# Mutational analysis of a minibinder against BadR

The target was the transcriptional activatory protein BadR from Betaproteobacteria.

Target sequence: MATQEFVDSYLPYLLARASFTISSEFHAQVEAAGLTVSEWRILASLSGVKQRTVGELAEIVLAKQPTVTKMVLRMETDNLVIRTPCTQDKRQAWVSLTPAGQKLVKPLLKKAQQHEQKVLALLGPAHSTSLKSILQKLIVKA

Starting binder sequence: DPRVNEEWLRSFLERYGIPYSESDFNMVYDFLREDDPEGNYTEEEVLDAAADIFGPETIFLARLQ

Predicted complex (target, then binder):
């Protein structure tokens, strides 16, 4: 009971609980599209950019690079992404969306943005803007 | 280091109320077996792999409780 009360107000716990609550609300739509949550995170990270290295993807999705490499290889087999050799570092590869990957992820991105707007509406416009600015400061400080 | 099987991870996730799809769960063990096919993993190895698939915040929350 005392441990639970501390955890209820402890900043890392609050951030983790909020992230889990928000993202879990969307995961059913990801699965309905035939994607794992992991695949969704990679496809979303590639949207709006020409390409990213496997290392950059690992940093964005908060996973170890060997795990991301395995996921990208599976997604390449499924024709969702293309790997291109990184001639400067053979342990890296450039990853970009295929047309099929883009077609699959585009409606999910729209639904994710709509879901985010519903979540942010609970906070009001001023707090929504402040929240993102505050979180970005915490991320940079790390 | 204690060694655990798939039933341990299911029990862990269910104990802490962590929802999971079977496809994501299976991916954790597919990747563990790719690295070490013998199937004897420590709790730390399983949770580390699970954090990559389910998200580190999910595993962090469970460990706080």
């Amino acid at each position: 009971m005392a441990t639970q009360e501390f955890v209820d107000s402890y900043l890392p716990y609050l951030l983790a609980r909020a992230s889990f609550t928000i993202s879990s609300e969307f995961h059913a739509q990801v699965e309905a599209a035939g994607l794992t949550v992991s695949e969704w995170r990679i496809l979303a990270s590639l949207s709006g950019v020409k390409q990213r290295t496997v290392g950059e993807l690992a940093e964005i999705v908060l996973a170890k690079q060997p795990t991301v490499t395995k996921m990208v290889l599976r997604m390449e087999t499924d024709n969702l992404v293309i790997r291109t050799p990184c001639t400067q570092d053979k342990r890296q590869a450039w990853v970009s969306l295929t047309p099929a990957g883009q077609k699959l992820v585009k409606p999910l991105l729209k639904k994710a943005q709509q879901h985010e707007q519903k979540v942010l509406a609970l906070l009001g416009p001023a707090h929504s803007t402040s929240l993102k600015s505050i979180l970005q400061k915490l991320i940079v400080k790390a | 280091d204690p060694r655990v099987n798939e039933e341990w991870l299911r029990s862990f996730l269910e104990r802490y109320g962590i929802p999971y799809s079977e496809s994501d769960f299976n991916m954790v063990y597919d990747f563990l077996r790719e690295d070490d096919p013998e199937g004897n993993y420590t709790e730390e190895e399983v949770l580390d792999a699970a954090a990559d698939i389910f998200g580190p915040e999910t595993i962090f929350l469970a460990r706080l409780q």

All structures and effects on binding are a prediction model's estimates, presumably reasonable but not measured.

Trial 1. Pro19Phe/Asp24Leu was made in the starting binder, the initial template. Loop residue Pro19 had rested against target Phe20, and Asp24 in helix 2 against target Thr36. The pair was predicted to be strongly affinity-reducing. No reliable complex emerged, so neither mutation could be singled out.

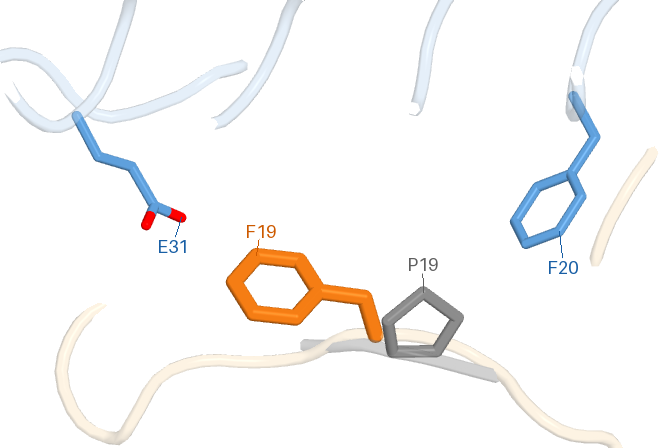
Pro19Phe overlaid on the earlier pose near target Phe20 and Glu31, with the old side chain gray, the new one orange and target residues blue. Each close-up shows one of several predicted models, with close polar atoms joined by dashes; only those that persist from model to model count as bonds in the text.

Trial 2. Asp35Glu/Asp52Gln altered two acidic residues. Asp35 in helix 2 had formed a salt bridge with target Lys70, while Asp52 in helix 3 touched target Ala63, paired with Lys64 and hydrogen-bonded to Thr67 and the Lys64 backbone. The mutations greatly weakened predicted affinity. The binder could not be placed with confidence, possibly because these polar contacts depend on aspartate's short reach or charge.

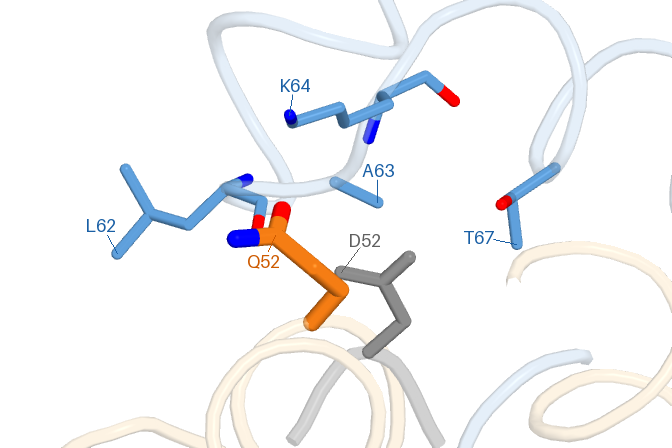
Asp52Gln with target Leu62, Ala63, Lys64 and Thr67.

Trial 3. Ser21Tyr/Asp48Glu/Glu57Trp/Thr58Pro spanned a loop and helices 3 and 4. Ser21 had hydrogen-bonded to target Glu31, Asp48 had paired with target Lys64, and Glu57 and Thr58 had touched target Ala16 and, lightly, Phe20, respectively. Computed affinity appeared lower. In a shifted pose, Tyr21 hydrogen-bonded to target His27, but positions 48 and 52 both lost their salt bridges to target Lys64, which may have outweighed that gain.

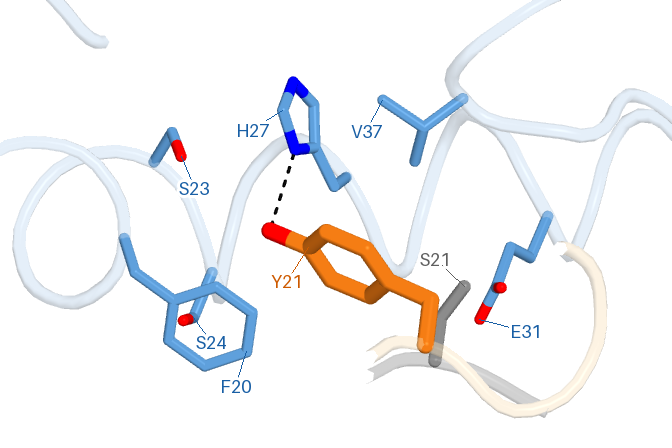
Ser21Tyr, with the old binder overlaid on the new pose, near target Phe20, His27, Glu31 and Val37.

Trial 4. Tyr29Phe/Gly55Asp changed a helix 2 residue without persistent target contact and a loop glycine that grazed target Arg41. With these in place, the binder was predicted to fall far short of the template. No dependable pose was found. Glycine permits unusual backbone angles that the turn before helix 4 may need, although its role was not isolated.

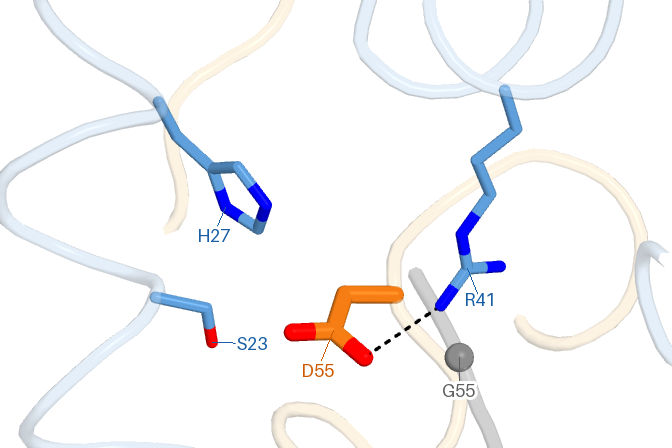
Gly55Asp with target Ser23, His27 and Arg41.

Trial 5. Tyr16Arg/Thr58Pro replaced a helix 1 residue with no stable target contact and a helix 4 residue that brushed target Phe20. The change was modelled as affinity-enhancing, and the variant became the template. Pro58 packed against Phe20, binder Met27 reached target Glu39, and the Asp52 backbone bonded to target Ser38, while Arg16 made no lasting contact. Proline suits a helix's first turn and offers an aromatic ring a nonpolar face, which may explain the gain, though Arg16 could have contributed indirectly.

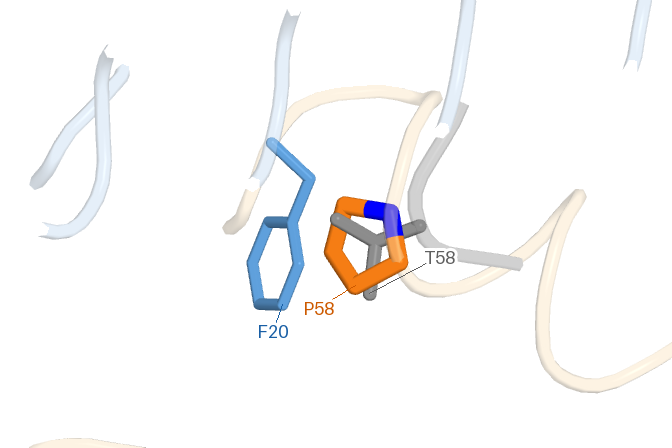
Thr58Pro with target Phe20.

Trial 6. Met27Glu/Ile53Val affected helices 2 and 3. Both original residues had packed against target Thr36 and Met71; Met27 also touched target Glu39, and the Ile53 backbone bonded to target Ser38. The pair weakened predicted affinity. Glu27 bonded to Ser38 and paired with target Arg74, but binder Glu34 lost its own bridge to that arginine, and Val53 made only faint contact. Reduced nonpolar packing around Met71 was a plausible cost.

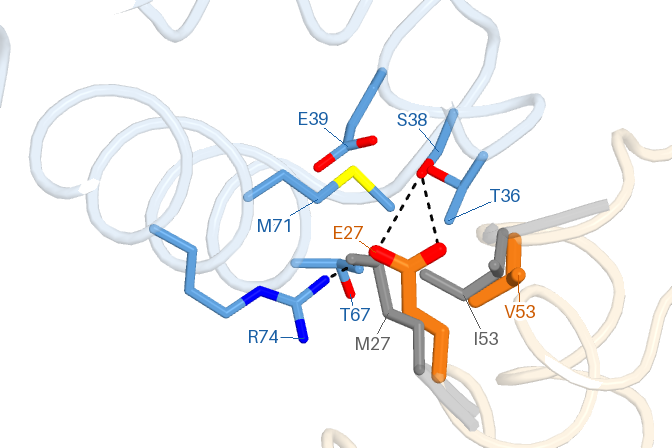
Met27Glu/Ile53Val with target Thr36, Ser38, Glu39, Met71 and Arg74.

Trial 7. In Ala49Val/Leu61Val, the helix 3 alanine had just reached target Lys64, and the helix 4 leucine had lain against target Tyr13, Ala16, Arg17 and Phe20. Expected affinity came out lower. Val49 made no consistent contact, and Val61 no longer reached Phe20, suggesting that valine was too short to span this largely nonpolar patch.

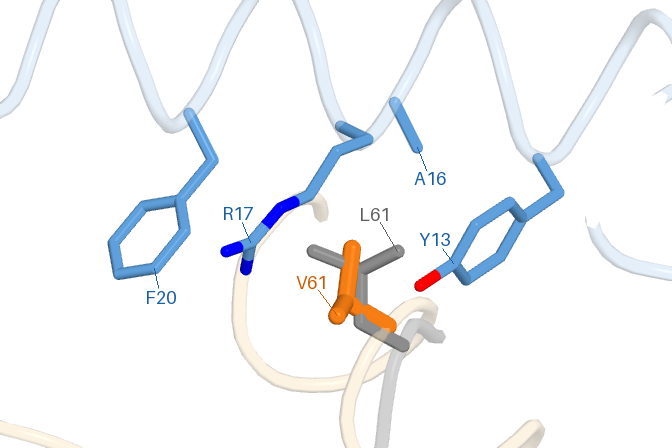
Leu61Val with target Tyr13, Ala16, Arg17 and Phe20.

Trial 8. Pro19Ile/Met27Ile replaced the loop proline on target Phe20 and the helix 2 methionine on target Thr36, Glu39 and Met71. In the prediction, this binder underperformed the template by a wide margin. The pose moved: Ile19 met target Glu31, Ile27 met target Arg74, and binder Phe31 left Met71 and Arg74. Branched isoleucine may have fitted poorly in place of either the compact proline or the flexible methionine.

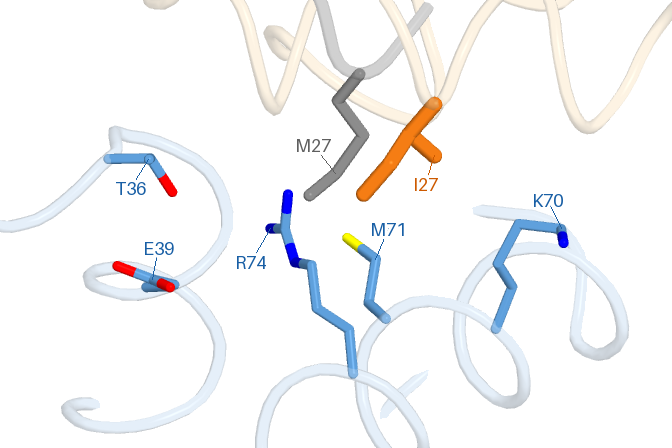
Met27Ile with target Thr36, Glu39, Met71 and Arg74.

Trial 9. Ser23Arg/Tyr41His/Ala49Leu/Ile53Val was applied next. Ser23 in helix 2 had skimmed target Gly34, Leu35 and Thr36, and loop residue Tyr41 had no regular target partner. In helix 3, Ala49 had grazed target Lys64, and Ile53 had contacted target Thr36, Ser38 and Met71. The set was predicted to be affinity-enhancing and became the template. Arg23 packed along target residues 34–36, bonded to the Gly34 backbone and paired with target Glu39. His41 stayed disengaged, Leu49 brushed target Thr67, and Val53 kept a backbone bond to Ser38. Arginine's reach and hydrogen-bond donors plausibly helped, but no mutation was tested alone.

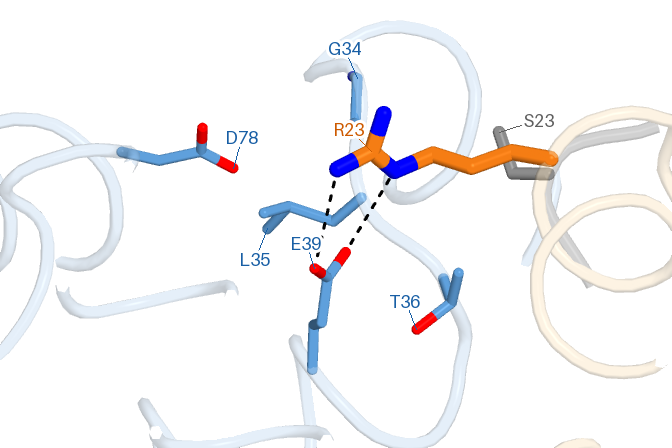
Ser23Arg with target Gly34, Leu35, Thr36 and Glu39.

Trial 10. Leu49Asn/Glu57Leu changed the helix 3 leucine near target Thr67 and the helix 4 glutamate, which in this template bonded to target Ser19 and paired with Arg41. Predicted affinity weakened sharply. Asn49 had no steady partner, and Leu57 rested on target Ala16 and Ser19. A bulky residue at 57 may have fitted badly, or asparagine, a poor helix former, may have unsettled helix 3.

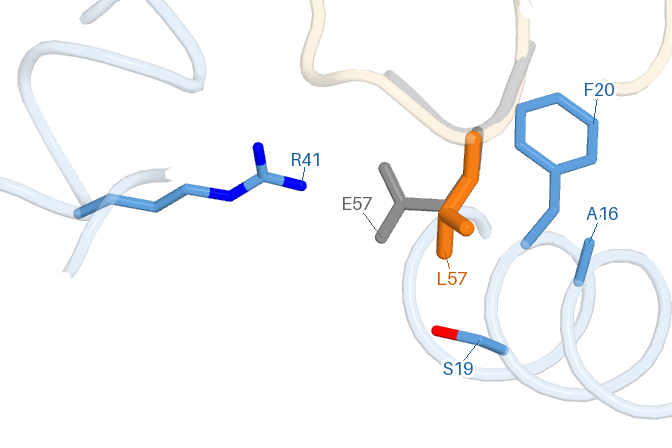
Glu57Leu with target Ala16, Ser19, Phe20 and Arg41.

Trial 11. Glu34Asp/Glu57Arg shortened the helix 2 partner of target Arg74 and reversed the charge of the helix 4 partner of target Arg41. Modelled affinity appeared far lower. There was no trustworthy pose to inspect, but a long, positive side chain near Arg41 could have caused repulsion or crowding.

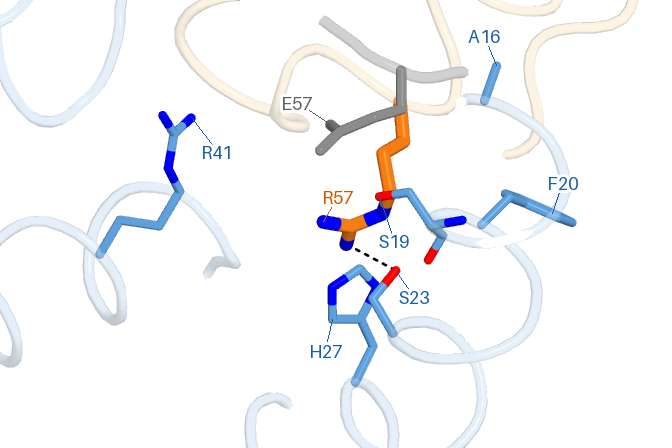
Glu57Arg with target Ala16, Ser19, Phe20 and Arg41.

Trial 12. Glu57Met/Leu64Glu lay within helix 4, where Glu57 had engaged target Ser19 and Arg41 and Leu64 had covered target Tyr13. The resulting binder was computed to trail the template badly. Met57 touched target Phe20, but Glu64 disengaged, binder Phe60 left target Pro12 and Ala16, and binder Leu61 left Tyr13. A charge at this nonpolar site probably loosened the helix's packing, perhaps together with Met57.

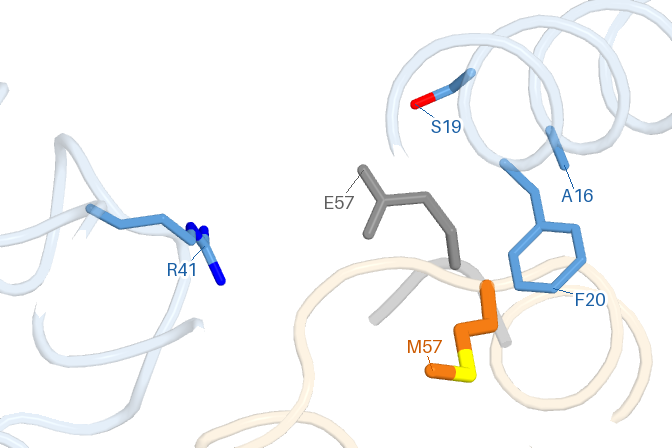
Glu57Met with target Ala16, Ser19, Phe20 and Arg41.

Trial 13. Met27Glu/Pro58Ile replaced the methionine against target Thr36, Glu39 and Met71 and the proline against target Phe20. The change was predicted to be affinity-reducing. Glu27 hydrogen-bonded to target Thr36 and Ser38 but sat near the like-charged Glu39, and Ile58 lost Phe20. As in trial 6, new polar bonds at position 27 seemed not to compensate for lost packing.

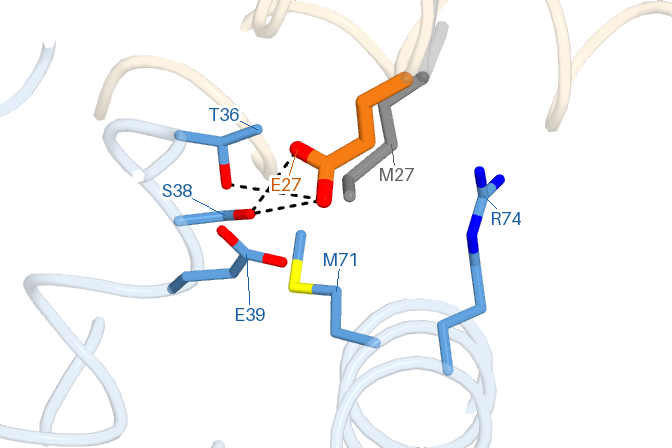
Met27Glu with target Thr36, Ser38, Glu39 and Met71.

Trial 14. Gly55Ser/Phe60Leu/Leu61Arg/Gln65Trp covered helix 4 and its flanking loops. Phe60 had packed against target Pro12 and Ala16, and Leu61 against target Tyr13, Ala16, Arg17 and Phe20. Gly55 had skimmed target Ser38 and Arg41, and Gln65 had no lasting contact. The mutations greatly weakened expected affinity. Trp65 reached target Val7 and Tyr10, but Ser55 and Leu60 made only faint contacts and Arg61 held none. Loss of the helix's hydrophobic face was the likeliest cause.

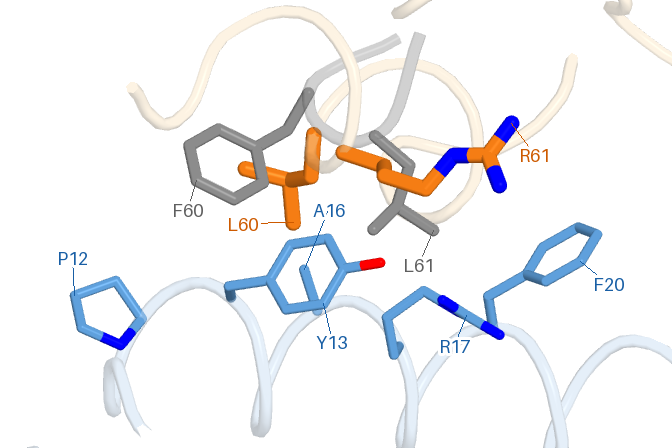
Phe60Leu/Leu61Arg with target Pro12, Tyr13, Ala16, Arg17 and Phe20.

Trial 15. Asp52Trp/Pro58Val/Leu61Gln/Leu64Met changed the aspartate bonded to target Lys64 and Thr67, along with three helix 4 residues lining the target surface from Tyr13 to Phe20. Computed affinity came out much lower, and no credible complex was obtained. Tryptophan cannot reproduce aspartate's polar network, and glutamine is a polar substitute for leucine, so either could have contributed.

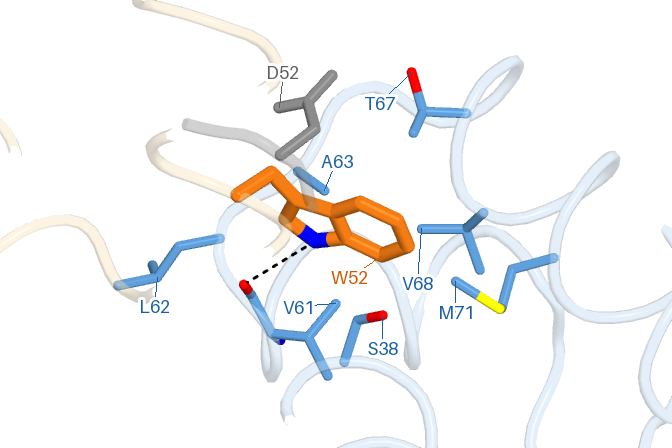
Asp52Trp with target Ser38, Leu62, Ala63, Thr67 and Met71.

Trial 16. Glu34Tyr/Pro58Ile replaced a helix 2 salt-bridge partner of target Arg74 and the proline on target Phe20. With both in place, the binder was predicted to underperform the template. Tyr34 made no stable contact, Ile58 retained Phe20, and binder Glu57 lost its bond to target Ser19. The missing charge pair, or a change at the start of helix 4, may have been responsible.

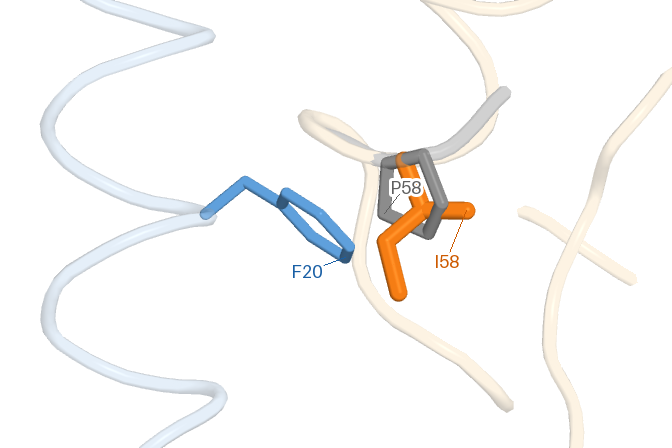
Pro58Ile with target Phe20.

Trial 17. Ser21Tyr/Arg23Ser/Asp30Glu/Glu57Trp altered four polar positions. Ser21 had touched target Glu31, Arg23 had engaged target residues 34–36 and Glu39, Asp30 in helix 2 had paired with target Arg74, and Glu57 had bonded to target Ser19 and Arg41. The set was modelled as strongly affinity-reducing. Tyr21 packed against target His27, Ala28 and Glu31, Glu30 kept the salt bridge, and Trp57 met target Ala16 and Ser19, but binder Ser23 made only glancing contact. Losing arginine's reach may have mattered, as may the two bulky aromatics, also present in trial 3.

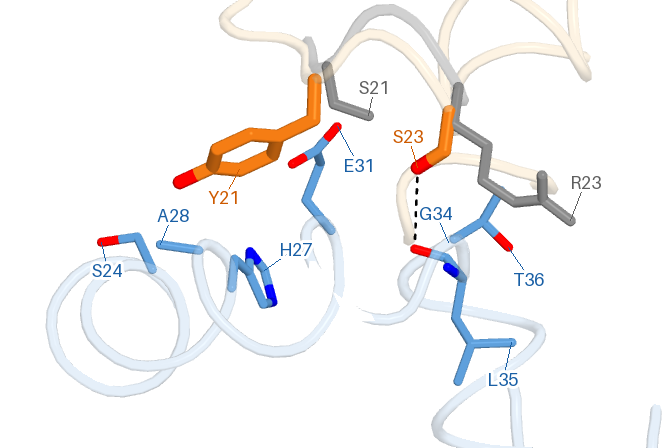
Ser21Tyr/Arg23Ser with target His27, Ala28, Glu31, Gly34, Leu35 and Thr36.

Trial 18. Phe31Leu/Asp52Glu changed the helix 2 ring that lay among target Thr67, Lys70, Met71 and Arg74, and the helix 3 aspartate beside target Lys64. Predicted affinity weakened substantially. Leu31 retained only Lys70, Glu52 kept its hydrogen bonds but not its salt bridge, and binder Asp35 lost its bridge to Lys70. Although both mutations were conservative, side-chain shape apparently mattered at one or both sites.

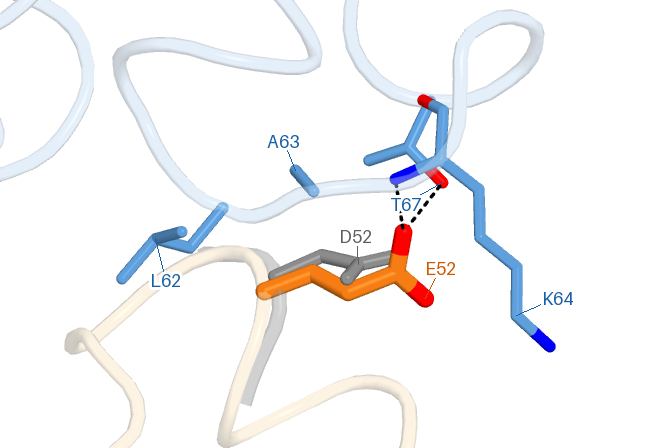
Asp52Glu with target Leu62, Ala63, Lys64 and Thr67.

Trial 19. Val28Leu/Glu57Ala changed a helix 2 residue without persistent target contact and the glutamate bonded to target Ser19 and Arg41. Modelled affinity appeared higher, and both mutations were kept. Ala57 packed against target Ala16, Leu28 stayed off the interface, and binder Arg23 lost target Thr36 and Glu39. With salt bridges lost, the contacts did not explain the gain. Small, helix-favoring alanine may have seated helix 4 better, or Leu28 may have improved the binder's internal packing.

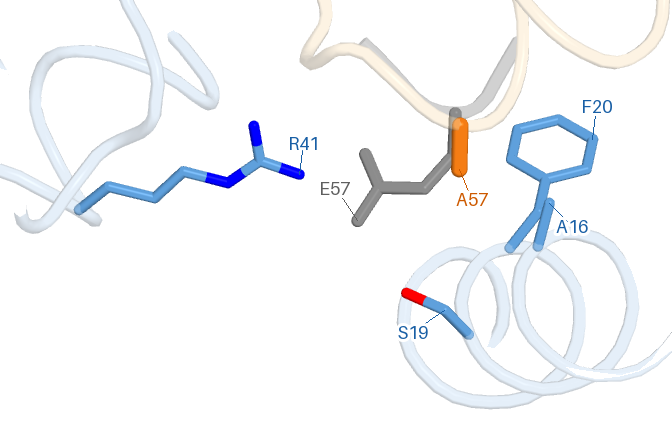
Glu57Ala with target Ala16, Ser19, Phe20 and Arg41.

The best design was that of trial 19, which was predicted to bind far better than the starting binder, with a confidently modelled interface. It carried Tyr16Arg/Ser23Arg/Val28Leu/Tyr41His/Ala49Leu/Ile53Val/Glu57Ala/Thr58Pro.

Final binder sequence: DPRVNEEWLRSFLERRGIPYSERDFNMLYDFLREDDPEGNHTEEEVLDLAADVFGPAPIFLARLQ

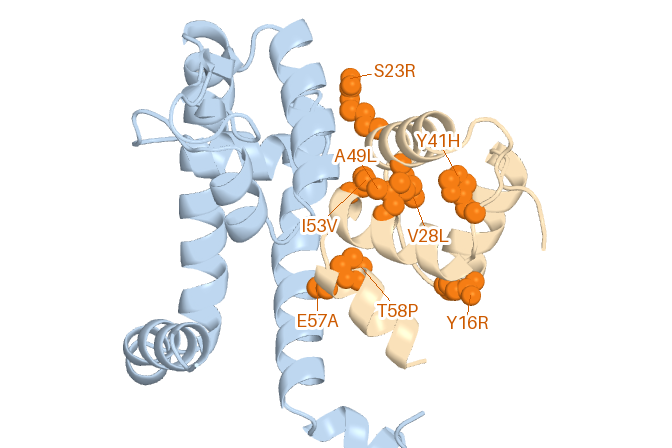
The final complex, with the target pale blue, the binder pale orange and side chains that differ from the start shown as orange spheres.

Although mutations were always tested in groups, the predictions favored a consistent pattern. The target helix from Pro12 to Phe20 called for a nonpolar binder face, with proline at 19 and 58, a small residue at 57, phenylalanine at 60 and leucine at 61 and 64. Around target Met71, they favored the binder's flexible Met27 and aromatic Phe31, flanked by acidic residues at 30 and 35 for target Arg74 and Lys70. A short aspartate at binder position 52 suited target Lys64 and Thr67, while binder Arg23 and Asp24 bonded to the target backbone at Gly34 and Val37. The predictions disfavored variants with charged or polar residues at 61 or 64, shorter side chains at 31, 60 or 61, bulky replacements at 21 or 57, or any tested substitution of binder Met27, Glu34, Asp52 or Gly55.